The starting design is a 94-residue helical minibinder that rests mainly its first and fifth helices against a YqcC-like domain-containing protein from Gammaproteobacteria.

Target sequence: MTSHEALMEALERLVATLRSVDMWRVEEPPAAAFDSQQPFCVDTMELPQWLRYVFVARLETLAETEAPLPATCSVAPAIDTWLKEASPSVRRVVTEAVAEVDRIVTEA

Starting design: MKSLQEVFKEFFRKAFLDPDFKKDLEKFLKKYKGRKSPNDEFYEELVEIILKYLEKYGAFDDLIKALREDNPEDYRFKAAAVAASMIIFWLLQQ

Computed backbone of the complex, before any changes:
């Protein structure tokens, strides 16, 4: 299995996880929100919007086009921290799904 | 009381206007350019840069409240690790 194929499978699992915890069905941000000059678009987006319309969308494109993957990816620590007020089960499953994506990109 | 999102929004606003931060980040990115292998050194160096500027801006007082952690040293490393993970993926978009 190639790293791009593994990445697509991990992204599919992440999307399924986000759907299962009601974090996937979020409104697309306005076009101007994508012009943010801050990490995570922290000034213009909520976390679920960023996960769907930036994180997943970008990595899916890289996997589908077999483009070079980033040398490292370490988003899961931020997700874990952002979700500290969520139920323990929601926090754990979302963080674990993101950590799998991080691992595949970093080890590719 | 500031949310975690508001604290990091303010941190990045200050950092990206700070010539010292920009210089440290540019030097760091120059070392990153052309590297094929991710390693712990890359992550640890970025965390150290972030810790320096979180301290410079006095951000830890707000972060302690927002993170609700008991151990002050855990707050410092956790905050820096969060900021580092945010910057690493932001670099992907460059």
């Amino acid at each position: 299995m190639t790293s791009h194929e593994a990445l697509m499978e991990a992204l599919e699992r992440l999307v399924a996880t986000l759907r299962s915890v009601d974090m996937w069905r979020v409104e697309e941000p306005p076009a101007a929100a994508f012009d943010s000059q801050q990490p995570f678009c922290v000034d213009t987006m909520e976390l679920p919007q960023w996960l769907r319309y930036v994180f997943v969308a970008r990595l899916e494109t890289l996997a589908e086009t077999e483009a070079p993957l980033p040398a490292t990816c370490s988003v899961a620590p931020a997700i874990d921290t952002w979700l500290k007020e969520a139920s323990p089960s929601v926090r754990r499953v979302v963080t674990e799904a993101v950590a799998e994506v991080d691992r595949i990109v970093t080890e590719a | 009381m500031k949310s975690l999102q508001e604290v990091f929004k303010e941190f990045f606003r200050k950092a990206f206007l700070d010539p010292d931060f920009k210089k440290d980040l540019e030097k760091f990115l120059k070392k990153y350019k052309g590297r094929k292998s991710p390693n712990d050194e890359f992550y640890e160096e970025l965390v150290e840069i972030i810790l320096k500027y979180l301290e410079k801006y006095g951000a830890f007082d707000d972060l302690i409240k927002a993170l609700r952690e008991d151990n002050p040293e855990d707050y410092r490393f956790k905050a820096a690790a969060v900021a580092a993970s945010m910057i690493i993926f932001w670099l992907l978009q460059q």

All structures and binding effects described here come from computation, and none is measured in the laboratory.

On helix 1, binder L4 and F8 lie against target W82, Q5 hydrogen-bonds to the backbone of target V42 and M45, and F12 and F16 cover target P39. On helix 5, binder V82 and M86 also meet target W82, while F89 sits among target W50, F55, L59 and V75. Binder R68 forms a salt bridge with target E85. Below, residues belong to the binder unless marked as the target's.

Step 1 combines F12L, Y32I and P38E. F12 lies against target Q38 and P39, P38 meets target A71 and T72, and Y32 has no stable contact. Together the mutations are predicted to strongly disfavor binding, and the variant cannot be placed reliably on the target. Shrinking F12 and replacing a proline with a charged residue may both remove nonpolar contact.

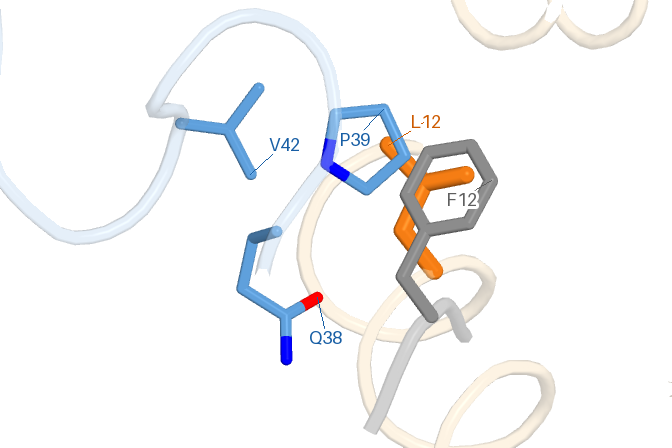
F12L near target Q38, P39 and V42, with the old side chain in gray, the new one in orange and target residues in blue. The close-ups each come from a single predicted structure, whose polar contacts are dashed; only those that persist from model to model count as bonds in the text.

Step 2 examines F8R, A66W, V82H and I88Q. F8 contacts target W82, A66 grazes target K84, V82 meets target A78, T81 and W82, and I88 touches target T72. Predicted binding is greatly diminished, with no dependable binding geometry. A plausible cause is the arrival of charged or polar groups in place of hydrophobic ones, especially around target W82.

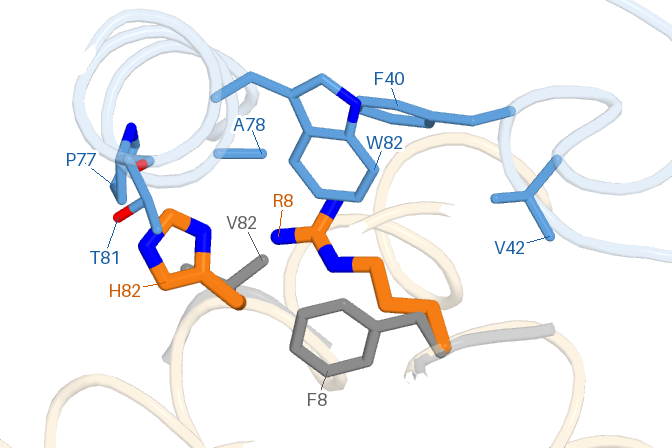
V82H and F8R, overlaid on the earlier design's pose, with target F40, V42, A78, T81 and W82.

Step 3 makes the single mutation L4F, where leucine rests against target T81 and W82. Once it is introduced, the design is expected to be a weaker binder, and its placement becomes uncertain. The flat, rigid ring may fit this surface less well than leucine, although no contacts are available to confirm that.

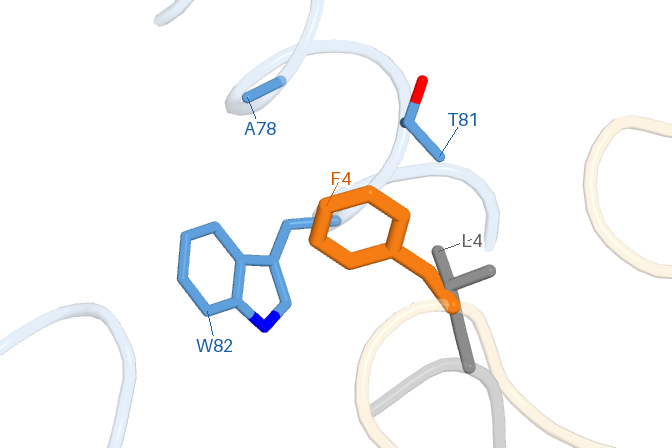
L4F beside target A78, T81 and W82.

Step 4 brings K9F, F16V and M86W. K9 lies by target D43, F16 by target P39, and M86 among target F40, V42 and W82. The set is a large predicted loss for binding and yields no trustworthy complex. Tryptophan may be too bulky for the space methionine fills, but the other mutations also remove a ring and a complementary charge.

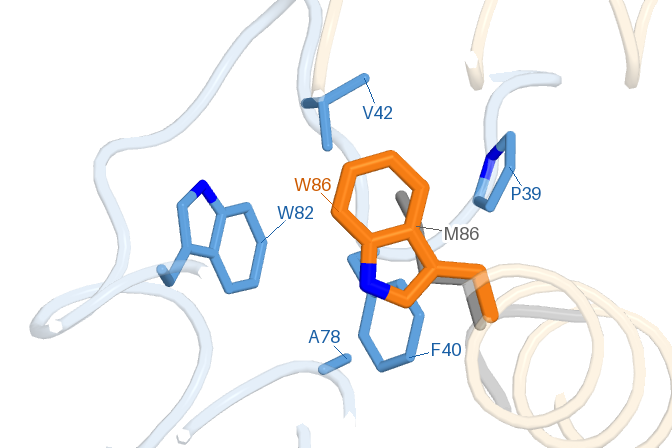
M86W among target P39, F40, V42, A78 and W82.

Step 5 applies F12Y, F16A and I88V. Both phenylalanines touch target P39, and I88 touches target T72. The combination is predicted to be highly detrimental, leaving the binder without a well-defined position. Aromatic rings stack well on proline, so stripping F16 back to alanine may be part of the cost.

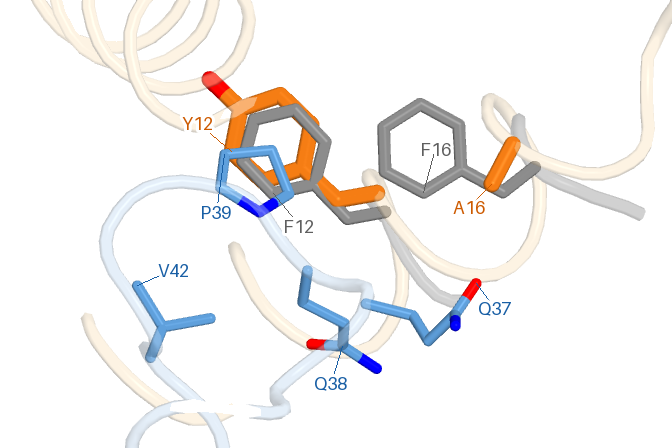
F12Y and F16A near target Q37, Q38, P39 and V42.

Step 6 tests W90Y, at a tryptophan that contacts target P39. This mutation within the binding region is predicted to favor binding, and the variant becomes the best design so far. Y90 lies along target Q37, Q38 and P39 and hydrogen-bonds to the backbone of target Q37. I87 also reaches target P39, while F42 and I88 leave target T72. Tyrosine probably suits this loop because it keeps a ring against the proline while offering a hydroxyl to the backbone.

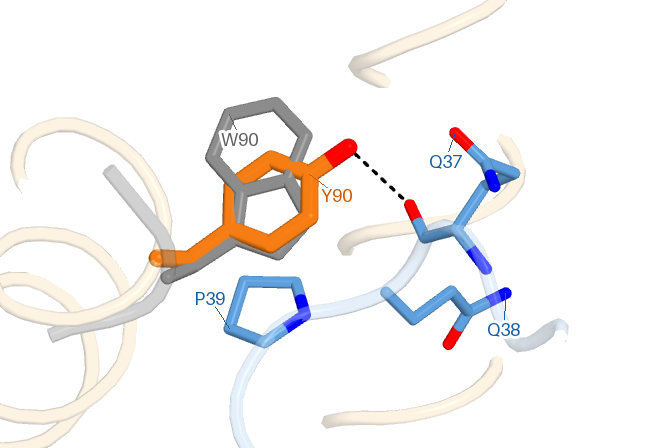
W90Y beside target Q37, Q38 and P39.

Step 7 examines L4V, F12M and the reversion Y90W. L4 touches target W82, while F12 and Y90 share the loop around target P39. Computed binding is sharply diminished, and no reliable arrangement emerges. The reversion undoes a modelled gain, and the mutations on helix 1 may add to the loss.

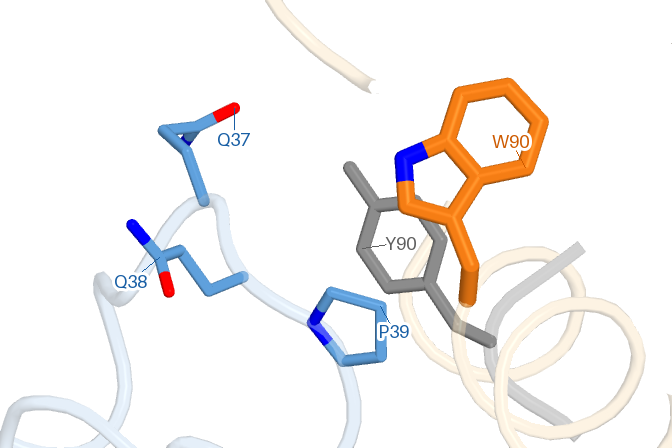
Y90W beside target Q37, Q38 and P39.

Step 8 introduces K9E, L67F, R68K and S85D. K9 contacts target D43, the backbone of L67 bonds to target K84, and R68 pairs with target E85. S85 hydrogen-bonds to the backbone of target S74, V75 and A78. With these mutations the design is a weaker binder in the prediction. F67 contacts target T81 and K84, and E9 gains a backbone hydrogen bond with target Q38, but its charge lies near the acidic target D43. K68 loses the salt bridge, and D85 loses the serine's hydrogen bonds. These polar mismatches probably outweigh the additions.

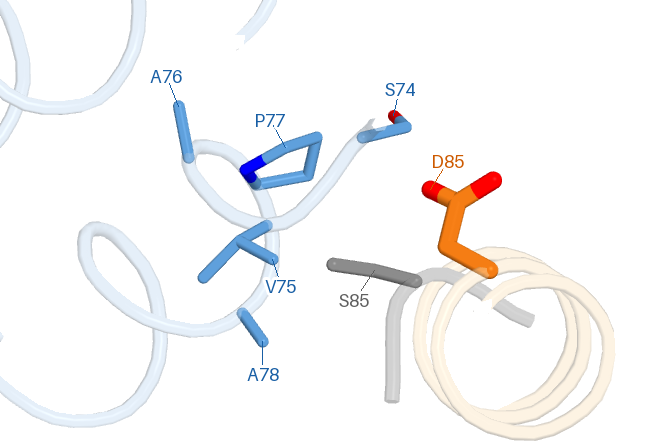
S85D beside target S74, V75, A76, P77 and A78.

Step 9 combines F8M, N39A and L67M. F8 lies against target W82, N39 has no lasting contact, and L67 makes its backbone bond to target K84. The set is a predicted gain for binding and is carried forward. M8 only brushes target V42 and W82, A39 stays clear, and M67 rests on target T81. F42 regains target T72, and K78 no longer sits near the like charge of target R91. Flexible methionines may let the helices settle better, though no mutation can be credited alone.

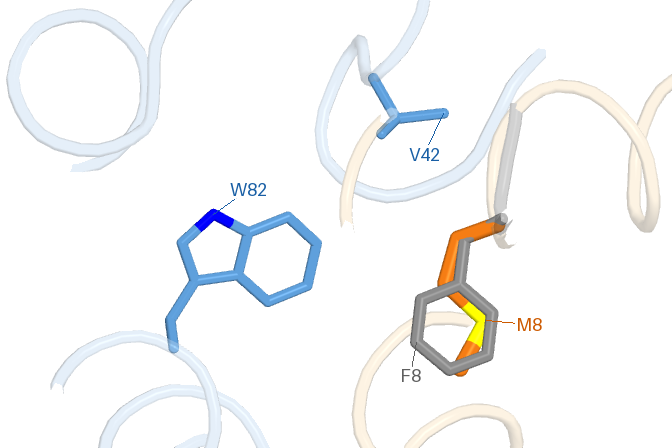
F8M near target V42 and W82.

Step 10 applies F12D, F16Y, P38M and E69K. The phenylalanines cover target P39, P38 meets target A71 and T72, and E69 forms a salt bridge with target K84. These mutations are predicted to be very detrimental, and the complex is poorly defined. Likely contributors are an acid replacing a nonpolar ring and a charge reversal facing the target's lysine.

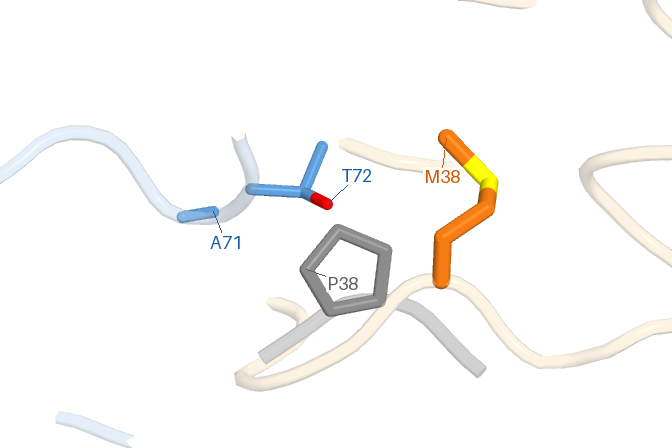
P38M, overlaid on the earlier design's pose, with target A71 and T72.

Step 11 tests M8R, P38M, F42Y and E69D. M8 skims target V42 and W82, P38 and F42 touch target T72, and E69 pairs with target K84. The group strongly disfavors binding in the model, which finds no convincing placement. Arginine at position 8 again puts a charge by a hydrophobic patch, and replacing P38 may loosen its loop.

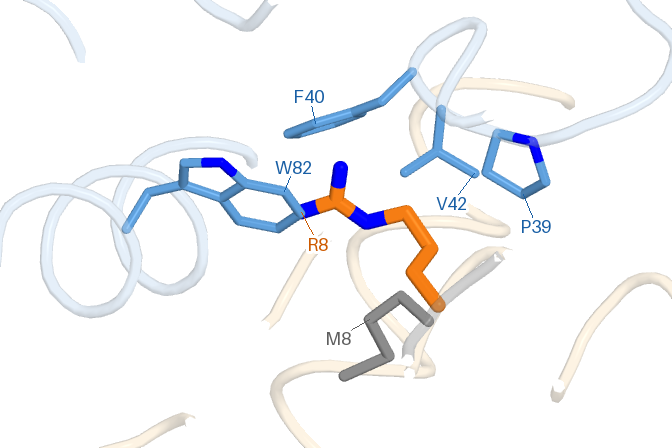
M8R, overlaid on the earlier design's pose, with target P39, F40, V42 and W82.

Step 12 examines F16L, R35V and K36F. F16 covers target P39, while R35 and K36 only graze target A71. Predicted binding is much diminished, and the binder's position is unresolved. Another loss of the ring at position 16 may matter, as may two hydrophobic residues in a previously charged loop.

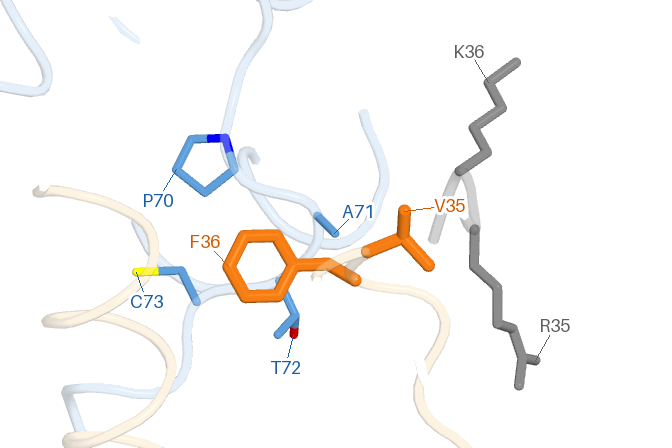
K36F and R35V, overlaid on the earlier design's pose, with target P70, A71, T72 and C73.

Step 13 introduces Y43M, A81Y and L92W. Y43 lightly touches target S74, A81 makes no stable contact, and L92 meets target T72. The design becomes a tighter predicted binder, and all three mutations are kept. M43 now settles against target S74, Y81 against target P77, and W92 against target R58, L62 and P70. The larger rings probably cover nonpolar surface that alanine and leucine leave open, although their separate contributions are unknown.

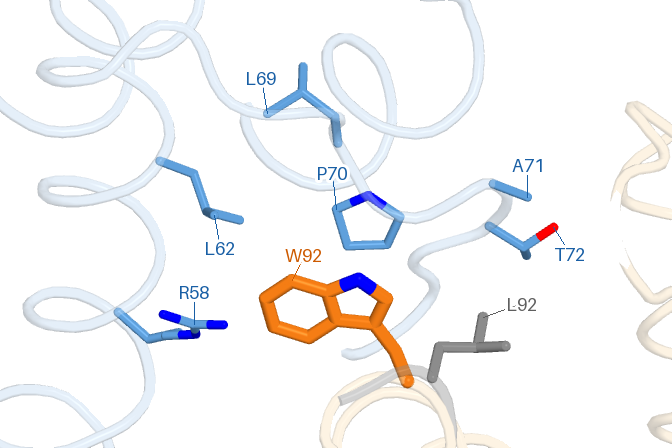
L92W among target R58, L62, L69, P70, A71 and T72.

Step 14 brings K9W, F16M, K36R and E69A. K9 contacts target D43, F16 covers target P39, and E69 pairs with target K84. K36 now hydrogen-bonds to the backbone of target A71, T106 and A108. The set is a large computed loss for binding and gives no credible complex. Removing two complementary charges along with the F16 ring could account for it.

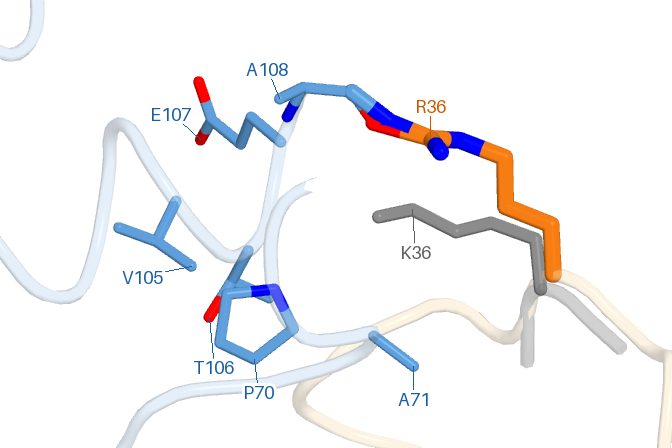
K36R near target P70, A71, T106 and A108.

Step 15 applies L4F, F42M and Y90T. L4 contacts target T81 and W82, F42 touches target T72, and Y90 bonds to the backbone of target Q37. The combination is predicted to be detrimental to binding. F4 and M42 keep the same partners, so the site can accommodate a ring at position 4, despite its earlier cost. T90 loses the hydrogen bond and only skims target P39 and F40, suggesting that threonine is too short to replace tyrosine.

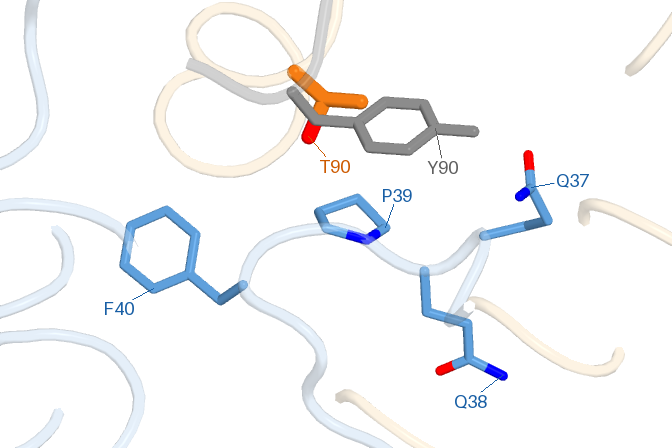
Y90T near target Q37, Q38, P39 and F40.

Step 16 tests M43Q, F89L and Y90H. M43 contacts target S74, F89 sits among target W50, F55, R58 and L59, and Y90 lines the loop from target Q37 to P39. These interface mutations are predicted to disfavor binding heavily. Q43 gains a hydrogen bond to target S74, but H90 follows the loop without bonding to it. L89 keeps target W50 and F55 and picks up target P70 while losing target R58 and L59. An underfilled pocket and the missing bond at position 90 are likely reasons.

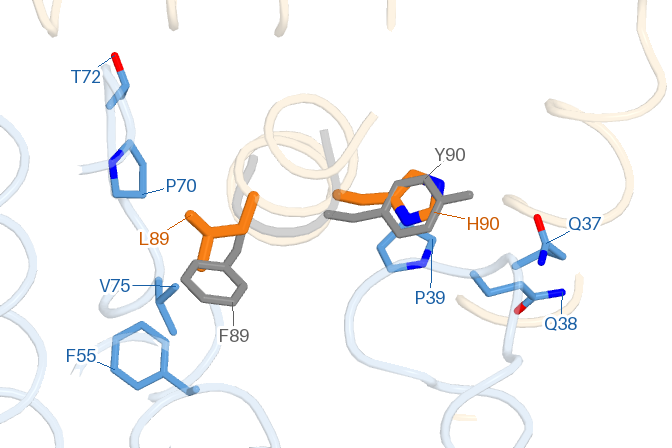
F89L and Y90H with target Q37, Q38, P39, F55, P70 and V75.

Step 17 examines Y57H, R76K, A83V and I87V. Of the original residues, only I87 consistently touches the target, at its P39. Modelled binding is enhanced, and this variant becomes the best design so far. V87 now just grazes target P39, and the other new residues stay off the target. Elsewhere, Y32 gains hydrogen bonds to the backbone of target A71 and T72, while S85 loses its bond to target S74. The mutated residues' own contacts do not explain the gain, which may reflect a shift in how the binder sits.

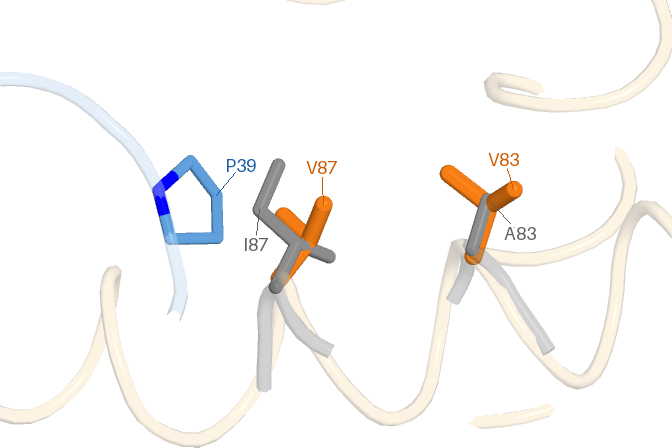
I87V and A83V, shown with target P39.

Step 18 introduces R35M, A39N, F42D and Q93W. R35 hydrogen-bonds to the backbone of target L69, A39 touches target T72, F42 touches target A71, and Q93 brushes target V54 and R58. The design is expected to become a much weaker binder. W93 spreads across target R58, L59, L62 and P70, but M35 loses the hydrogen bond, N39 and D42 disengage, and Y32 loses its bonds to target A71 and T72. The weakened hold on this target loop apparently outweighs the added aromatic contact.

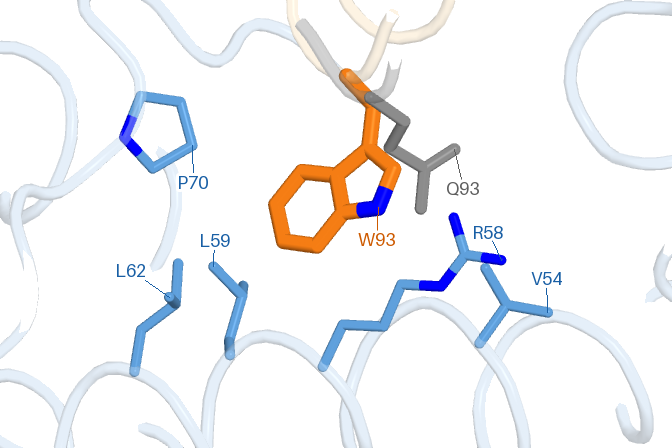
Q93W among target V54, R58, L59, L62 and P70.

Step 19 combines L4Y, Y32V, Y81H and Q93M. L4 meets target T81 and W82, Y32 bonds to target A71 and T72, Y81 rests on target P77, and Q93 skims target V54 and R58. The set is a predicted loss for binding. Y4 keeps the leucine's partners and M93 contacts target R58, but V32 no longer reaches the target, H81 has little contact with target P77, and M8 leaves target W82. Losing the reach of both tyrosines is a plausible cause.

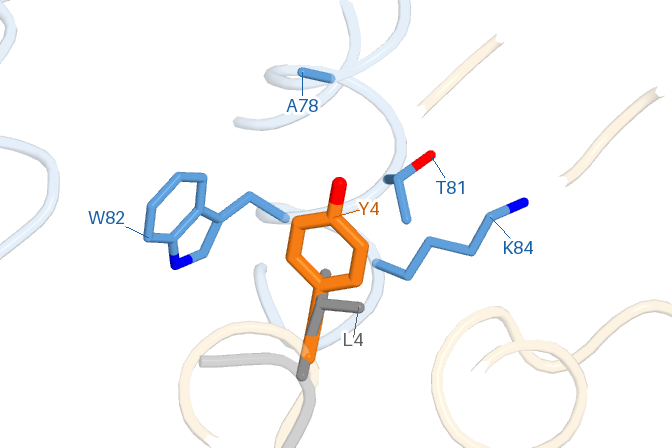
L4Y beside target A78, T81, W82 and K84.

The best design overall is the one from step 17, carrying F8M, N39A, Y43M, Y57H, L67M, R76K, A81Y, A83V, I87V, W90Y and L92W. It is predicted to bind far better than the starting design, and its interface is modelled with confidence.

Final design: MKSLQEVMKEFFRKAFLDPDFKKDLEKFLKKYKGRKSPADEFMEELVEIILKYLEKHGAFDDLIKAMREDNPEDYKFKAAYVVASMVIFYLWQQ

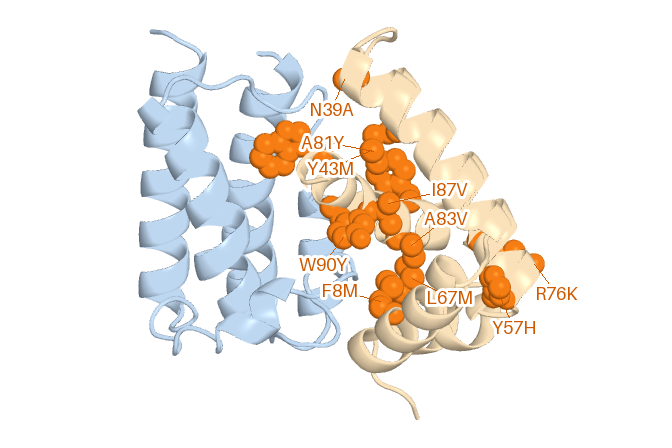
The final complex, with the target in pale blue, the binder in pale orange and side chains that differ from the start as orange spheres.

The predictions favor a binder that covers the target's nonpolar patches and hydrogen-bonds to its loop backbones. Around target V42, T81 and W82, they favor the aliphatic side chains of L4, M8, M67, V82 and M86. Around target P39, they favor the rings of F12, F16 and Y90, the last also bonding to the backbone of target Q37. F89 fills the pocket by target W50, F55 and L59, W92 covers target L62 and P70, and Y81 covers target P77. Q5, Y32, R35 and S85 supply further hydrogen bonds to the target's backbone, and R68 pairs with target E85.

The predictions argue against charged or polar groups at positions 8, 12, 42 and 82, aromatic rings at position 4, and smaller side chains at positions 16, 32, 89 and 90. They also disfavor acids at positions 9 and 85 and replacement of P38 or E69. Only L4F and W90Y are tested alone, so the other preferences are inferred from contacts and from mutations made in groups.